The binder, a nanobody, covers a helix of an acyl-CoA thioesterase from Gammaproteobacteria, together with the strands and loops beside it. The helix offers mostly hydrophobic side chains, while its surroundings add polar groups and exposed backbone. Every structure and binding effect described here is predicted by computation rather than measured.

Target sequence: MLHRSFDEARCQLNGKDEHMNALGGVHGGVIFSLADIAFAMACNAGDAPYTGLQADIRYMSGAKDRVLIATATKVGSSKKFAHYEVLITDGLNNRVALFTSTCYRLAP

Starting nanobody: QLQLVESGGGLVQAGGSMRLSCAASGTIIDYIMGWHRQAPGKQRELVAKIFMGVTTYDDSVKGRFTISRDNTKNTVYLQMNSLKVEDTAVYYCAAQNYYNNFLDYWGQGTQVTVSS

Co-folded model of the target and the binder:
Amino acid sequence: MLHRSFDEARCQLNGKDEHMNALGGVHGGVIFSLADIAFAMACNAGDAPYTGLQADIRYMSGAKDRVLIATATKVGSSKKFAHYEVLITDGLNNRVALFTSTCYRLAP
Amino acid sequence: QLQLVESGGGLVQAGGSMRLSCAASGTIIDYIMGWHRQAPGKQRELVAKIFMGVTTYDDSVKGRFTISRDNTKNTVYLQMNSLKVEDTAVYYCAAQNYYNNFLDYWGQGTQVTVSS
Repeated sequence: MLHRSFDEARCQLNGKDEHMNALGGVHGGVIFSLADIAFAMACNAGDAPYTGLQADIRYMSGAKDRVLIATATKVGSSKKFAHYEVLITDGLNNRVALFTSTCYRLAP
Repeated sequence: QLQLVESGGGLVQAGGSMRLSCAASGTIIDYIMGWHRQAPGKQRELVAKIFMGVTTYDDSVKGRFTISRDNTKNTVYLQMNSLKVEDTAVYYCAAQNYYNNFLDYWGQGTQVTVSS
């Protein structure tokens, strides 16, 4: 039995040395990956599979600590498409990045 | 094909603790691993998911339940503390391939009963 994931996911990552760029900030690729994982956790479970069609990230501010929190929320949908926003904040609640993505429903 | 077997369920008093295990037949590193539960007469609901150190929890269990994984043992755990009667359900382990959206795998479930 397939079961849809919930339409929201709040995900946390505790950053390690391999997640840091040369300037001591959290690497932008790590932030993107966290957002994409949160999107996948919100989108890719349940009774119908989805595939990602678009992802976009806006890096707004550097993280002030190594804790990253990604909050994925469905912001719109139709029969074949679901649209998500993922807000990335740090452990101090600073807004780090905004990620958007659209997934396409693969089931009939 | 990934097979999942849950264990660790049973009867527990309210306020108690219990740890569920989910043993996988193969490597789980590429899978979003999760726990779901289904109470009598209710729909199956998500409890927690974990992938690459990233976790998410349903609000009803946040702070009480902890999901973790051991990739060397291909096992996922759910530590359940401060159990409530409303946590009574069949708990299912699930795996969703992060790179292939077509394949979800489910265990057979383990019963958790919390008595007052």

Numbering is sequential along each chain and follows no antibody scheme. Each mutant is made from the incumbent, the best design so far.

## Mutant 1

T55K+N101P+F102D is predicted to diminish binding. In the starting binder's CDR3 loop, Asn101 hydrogen-bonds to the backbone of target Tyr50, and Phe102 rests on target Leu106. The mutant has no reliable pose, but proline lacks the asparagine amide and aspartate is a poor partner for leucine, so either could contribute.

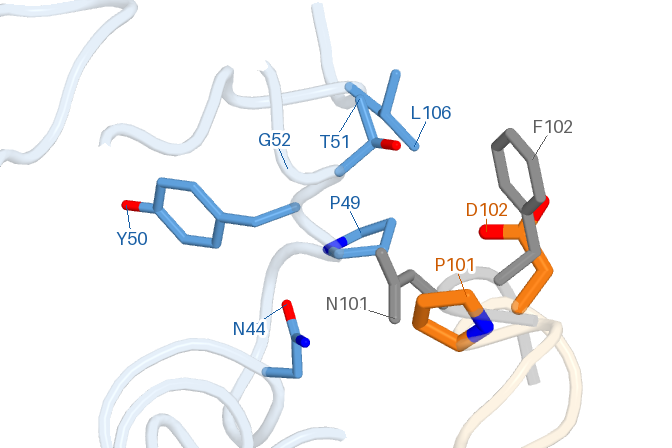
N101P and F102D overlaid on the incumbent's pose near target Tyr50 and Leu106, with old side chains gray, new ones orange and target residues blue. Here and below, any dashes link polar atoms that lie close in one sampled model; the discussion ignores those that don't recur across predictions.

## Mutant 2

T55P+N101P is also predicted to diminish binding. Binder Thr55, in CDR2, only grazes target Arg10, Cys11 and Gln12. The mutant cannot be placed with confidence; the prolines may distort their loops, besides removing the bond from binder Asn101.

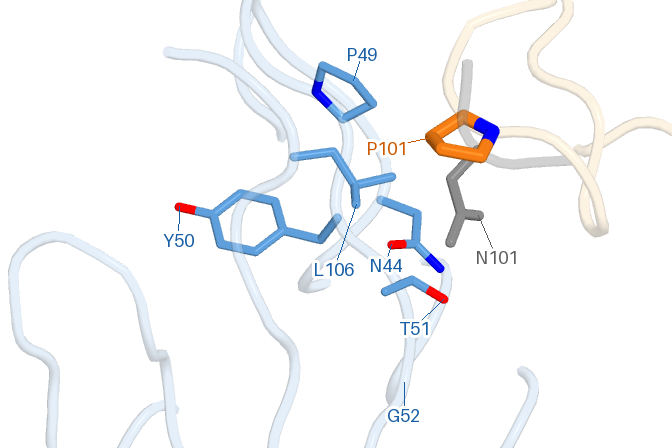
N101P overlaid on the incumbent's pose near target Asn44, Pro49 and Tyr50.

## Mutant 3

Predicted binding diminishes with K49M+V54E+Y98Q. Binder Val54 ordinarily sits among target Cys11, Leu13, Leu34, Ile37 and Met41, while binder Lys49 and Tyr98 hydrogen-bond to the target's Met41 backbone and Asp36, respectively. The new geometry is uncertain, but burying a glutamate and giving up both bonds are plausible costs.

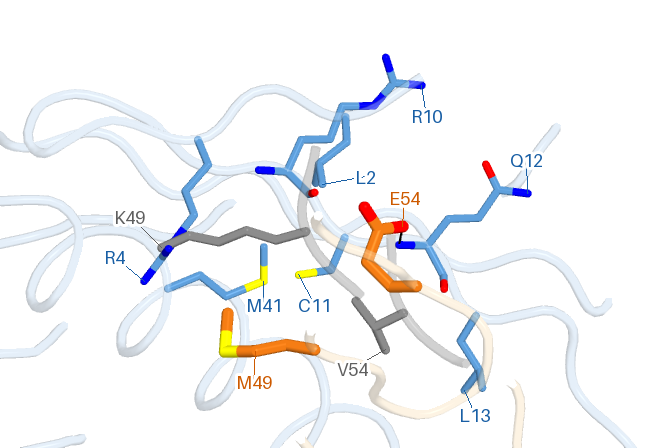
V54E and K49M with target Cys11, Leu13 and Met41.

## Mutant 4

Combining T55P+F102D is predicted to diminish binding. No dependable pose emerges, even though binder Asn101 is retained. Proline may strain CDR2 beside the target strand, or aspartate may forfeit the hydrophobic contact with target Leu106.

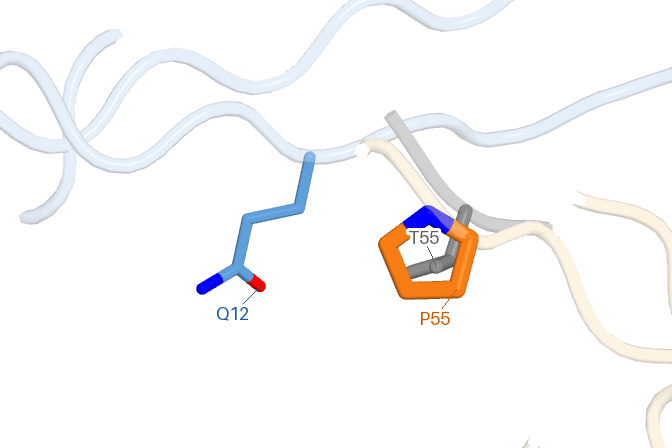
T55P overlaid on the incumbent's pose beside target Gln12.

## Mutant 5

Y57V+N101L diminishes predicted binding. Binder Tyr57 has no persistent target contact, which casts suspicion on Leu101, whose side chain cannot hydrogen-bond to target Tyr50. Without a trustworthy pose, however, a structural role for the binder's tyrosine remains possible.

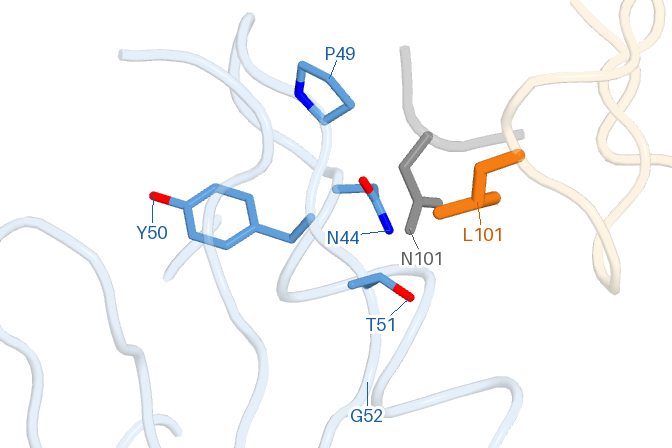
N101L with target Asn44, Pro49 and Tyr50.

## Mutant 6

Q96L alone is predicted to diminish binding. Binder Gln96, in CDR3, only brushes target Ala40 and Ala45, and the leucine mutant has no well-defined placement. These light contacts do not explain the loss.

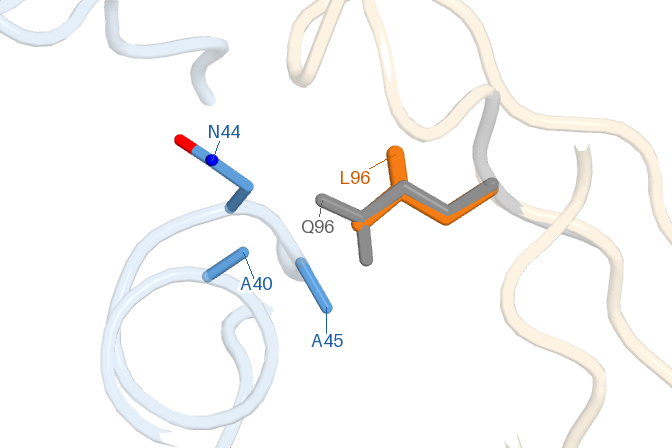
Q96L overlaid on the incumbent's pose near target Ala40, Asn44 and Ala45.

## Mutant 7

K49F+D104N leaves predicted binding about the same. Binder Phe49 still lies against target Met41 but lacks lysine's hydrogen bond, and binder Asn104 loses aspartate's faint contact with target Gly46. New packing between binder Thr56 and target Cys11 may compensate. The starting design remains the incumbent.

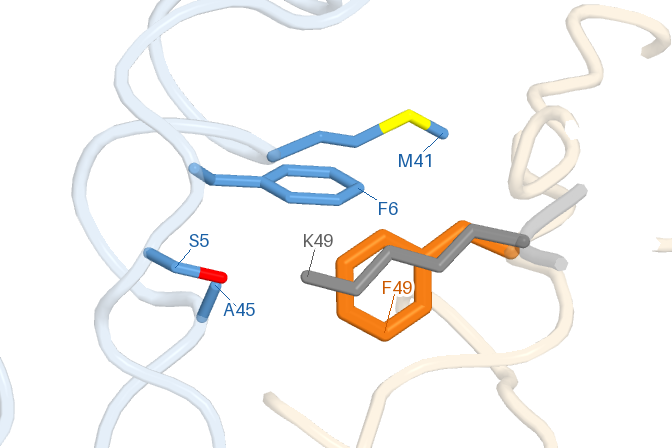
K49F with target Phe6, Met41 and Ala45.

## Mutant 8

V54I is predicted to boost binding. Binder Ile54 keeps valine's contacts with target Cys11, Leu13, Leu34 and Ile37, though not Met41, and binder Asn101 loses its bond to target Tyr50. The extra carbon may fill the hydrophobic patch better in this background, but the contacts alone do not account for the gain. V54I is carried forward.

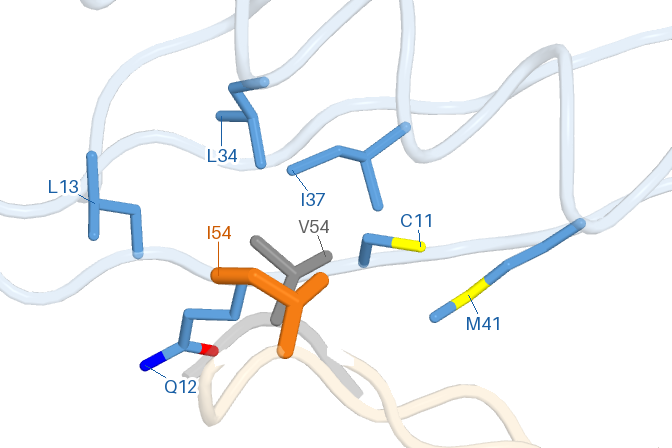
V54I among target Cys11, Leu13, Leu34 and Ile37.

## Mutant 9

I54L+T56A+N101L is predicted to diminish binding relative to the new incumbent. Binder Thr56 had touched target Met41 and hydrogen-bonded to the backbone of target Arg10, a bond that alanine's side chain cannot make. Leucine's different branching may also fit position 54 less well, although the mutant's placement is unresolved.

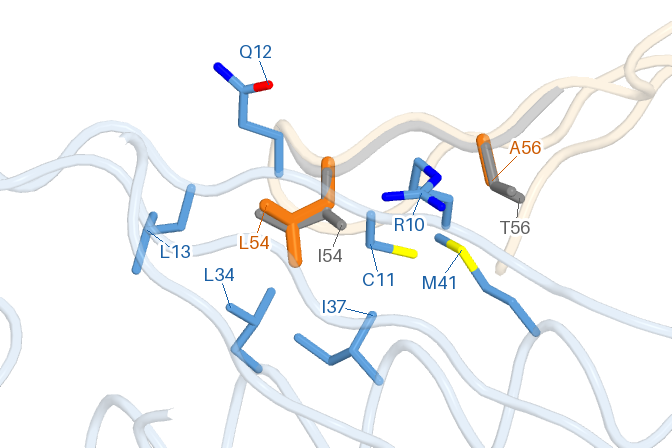
I54L and T56A overlaid on the incumbent's pose near target Arg10, Leu13, Ile37 and Met41.

## Mutant 10

With Y98W+N100S+F102Q, predicted binding diminishes sharply. In the incumbent, Tyr98 hydrogen-bonds to target Asp36 and covers target Ile37 and Ala40, Asn100 skims target Tyr50, and Phe102 meets target Pro49. No convincing pose results. Tryptophan is bulkier than tyrosine and lacks its hydroxyl, and glutamine removes an aromatic surface, so several costs may combine.

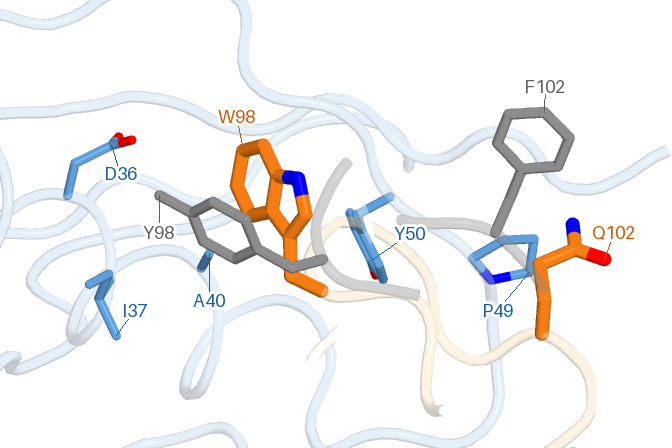
Y98W and F102Q with target Asp36, Ile37, Ala40 and Pro49.

## Mutant 11

T55Y+T56M is predicted to boost binding greatly. Where threonine made only glancing contact, binder Tyr55 lies against target Gln12, pairs with it backbone to backbone, and adds hydrogen bonds to target Gln12 and Asn14. Binder Met56 trades threonine's bond to target Arg10 for packing across target Ala9, Cys11 and Met41, a surface suited to a flexible nonpolar chain.

Elsewhere, binder Met52 reaches target Ile37 and binder Asn101 regains its bond to target Tyr50, while binder Ile32 and Ile54 lose contact with target Ala40 and Cys11, respectively. Closer engagement of the strand probably underlies the gain, though neither mutation is isolated. Both are carried forward.

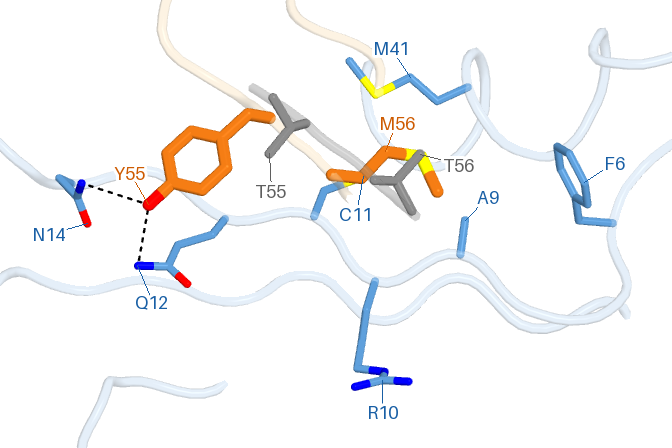
T55Y and T56M with target Ala9, Cys11, Gln12, Asn14 and Met41.

## Mutant 12

I54H+M56D+N101S is predicted to diminish binding severely. Binder Ile54 and Met56 both face hydrophobic target residues, which would poorly repay histidine or aspartate for shedding water. Serine may also be too short to reach target Tyr50. These remain inferences, since the mutant lacks a credible pose.

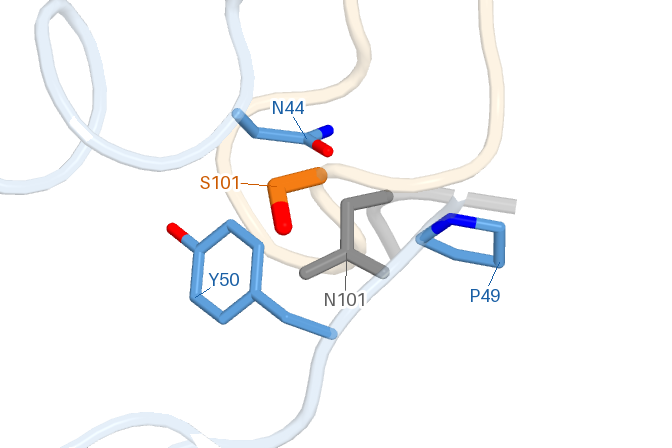
N101S overlaid on the incumbent's pose near target Asn44, Pro49 and Tyr50.

## Mutant 13

F51E+I54Y greatly diminishes predicted binding. Binder Phe51 and Ile54 both contact target Ile37 in the incumbent. The mutant's orientation is uncertain, but glutamate would bring charge to this nonpolar surface, and tyrosine may crowd target Leu13 and Leu34.

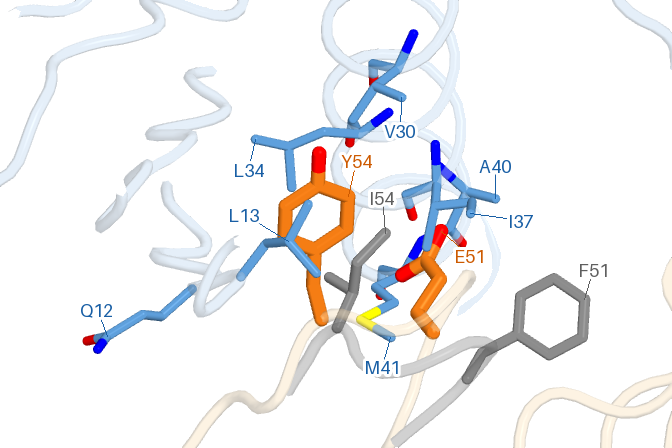
F51E and I54Y overlaid on the incumbent's pose near target Leu13, Leu34 and Ile37.

## Mutant 14

M56S+N101W is predicted to diminish binding by a wide margin. The pose shifts, and binder Trp101 packs against target Phe39, Ala40, Cys43 and Tyr50 without asparagine's hydrogen bond. Binder Ser56 keeps none of methionine's contacts, and binder Met52 leaves target Ile37. The added aromatic packing apparently cannot offset these losses.

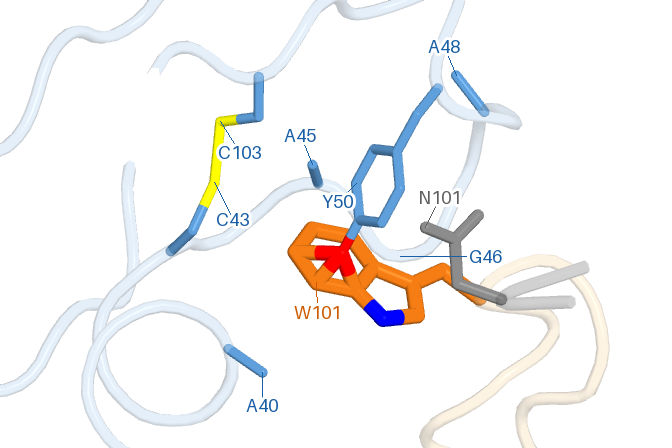
N101W with target Ala40, Cys43 and Tyr50.

## Mutant 15

For I54V+Y55F+Y57E, the prediction is diminished binding. Binder Phe55 retains the packing and backbone pairing with target Gln12 but loses the other hydrogen bonds to target Gln12 and Asn14. Binder Val54 regains target Cys11, and position 57 still makes no lasting contact. The missing hydroxyl is a likely contributor, although binder Leu46 also leaves target Phe6 and binder Lys49 loses its bond to target Met41.

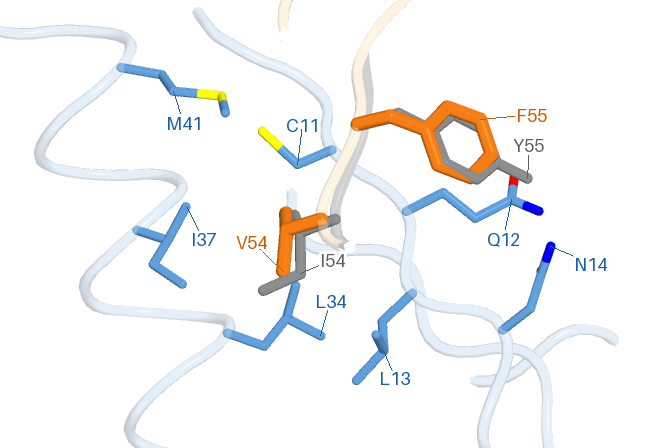
I54V and Y55F with target Cys11, Gln12, Leu13 and Asn14.

## Mutant 16

I54V+F102R+D104K is predicted to boost binding. Binder Arg102 gives up phenylalanine's contact with target Pro49, stays against target Leu106 and hydrogen-bonds to the backbone of target Ala107. Binder Lys104, replacing a disengaged aspartate, bonds to the backbones of target Asn44 and Gly46. Binder Val54 again reaches target Cys11, and binder Asn101 adds packing against target Asn44.

Long, positively charged side chains suit exposed carbonyls, which may explain the gain, particularly as isoleucine was preferred when position 54 changed alone. All three mutations are kept.

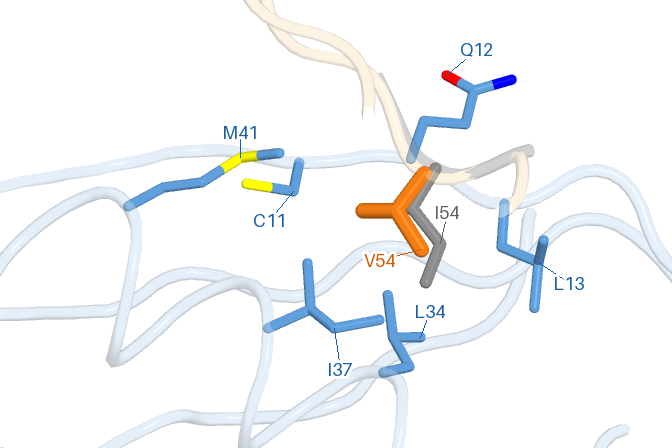
I54V among target Cys11, Leu13, Leu34 and Ile37.

## The resulting design

Mutant 16 is the best overall and is predicted to bind far better than the start. With position 54 back to valine, its net mutations are T55Y+T56M+F102R+D104K. Its interface is modelled with confidence and includes a salt bridge between framework Asp59 and target Arg4.

Final nanobody: QLQLVESGGGLVQAGGSMRLSCAASGTIIDYIMGWHRQAPGKQRELVAKIFMGVYMYDDSVKGRFTISRDNTKNTVYLQMNSLKVEDTAVYYCAAQNYYNNRLKYWGQGTQVTVSS

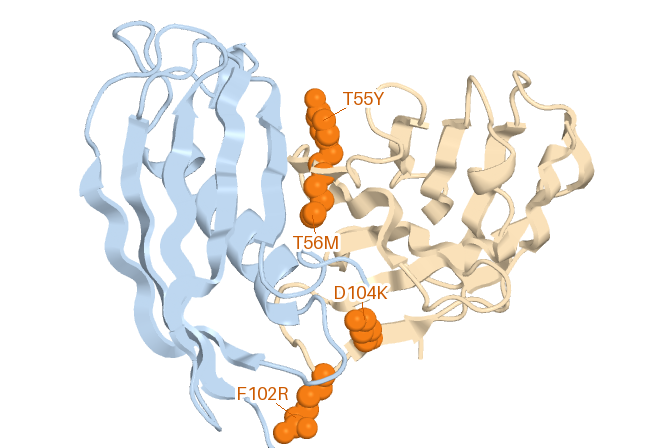
The final complex, with the target pale blue, the binder pale orange and side chains that differ from the start as orange spheres.

## What the target wants

The predictions favor a hydrophobic CDR2 where the target's helix meets its strand: binder Phe51 and Met52 on target Ile37, isoleucine or valine at position 54, and methionine at 56. Tyrosine at binder position 55 adds hydrogen bonds to target Gln12 and Asn14.

In CDR3, they favor side chains that donate hydrogen bonds: binder Tyr98 toward target Asp36, and binder Asn101, Arg102 and Lys104 toward exposed target backbone. Glutamine is preferred to leucine at binder position 96.

They disfavor charged or polar replacements at binder positions 51, 54 and 56, aromatic bulk at 54 or 101, proline at 55 or 101, and aspartate at 102. Most of these preferences come from combined mutations, so the overall pattern is better supported than any single substitution.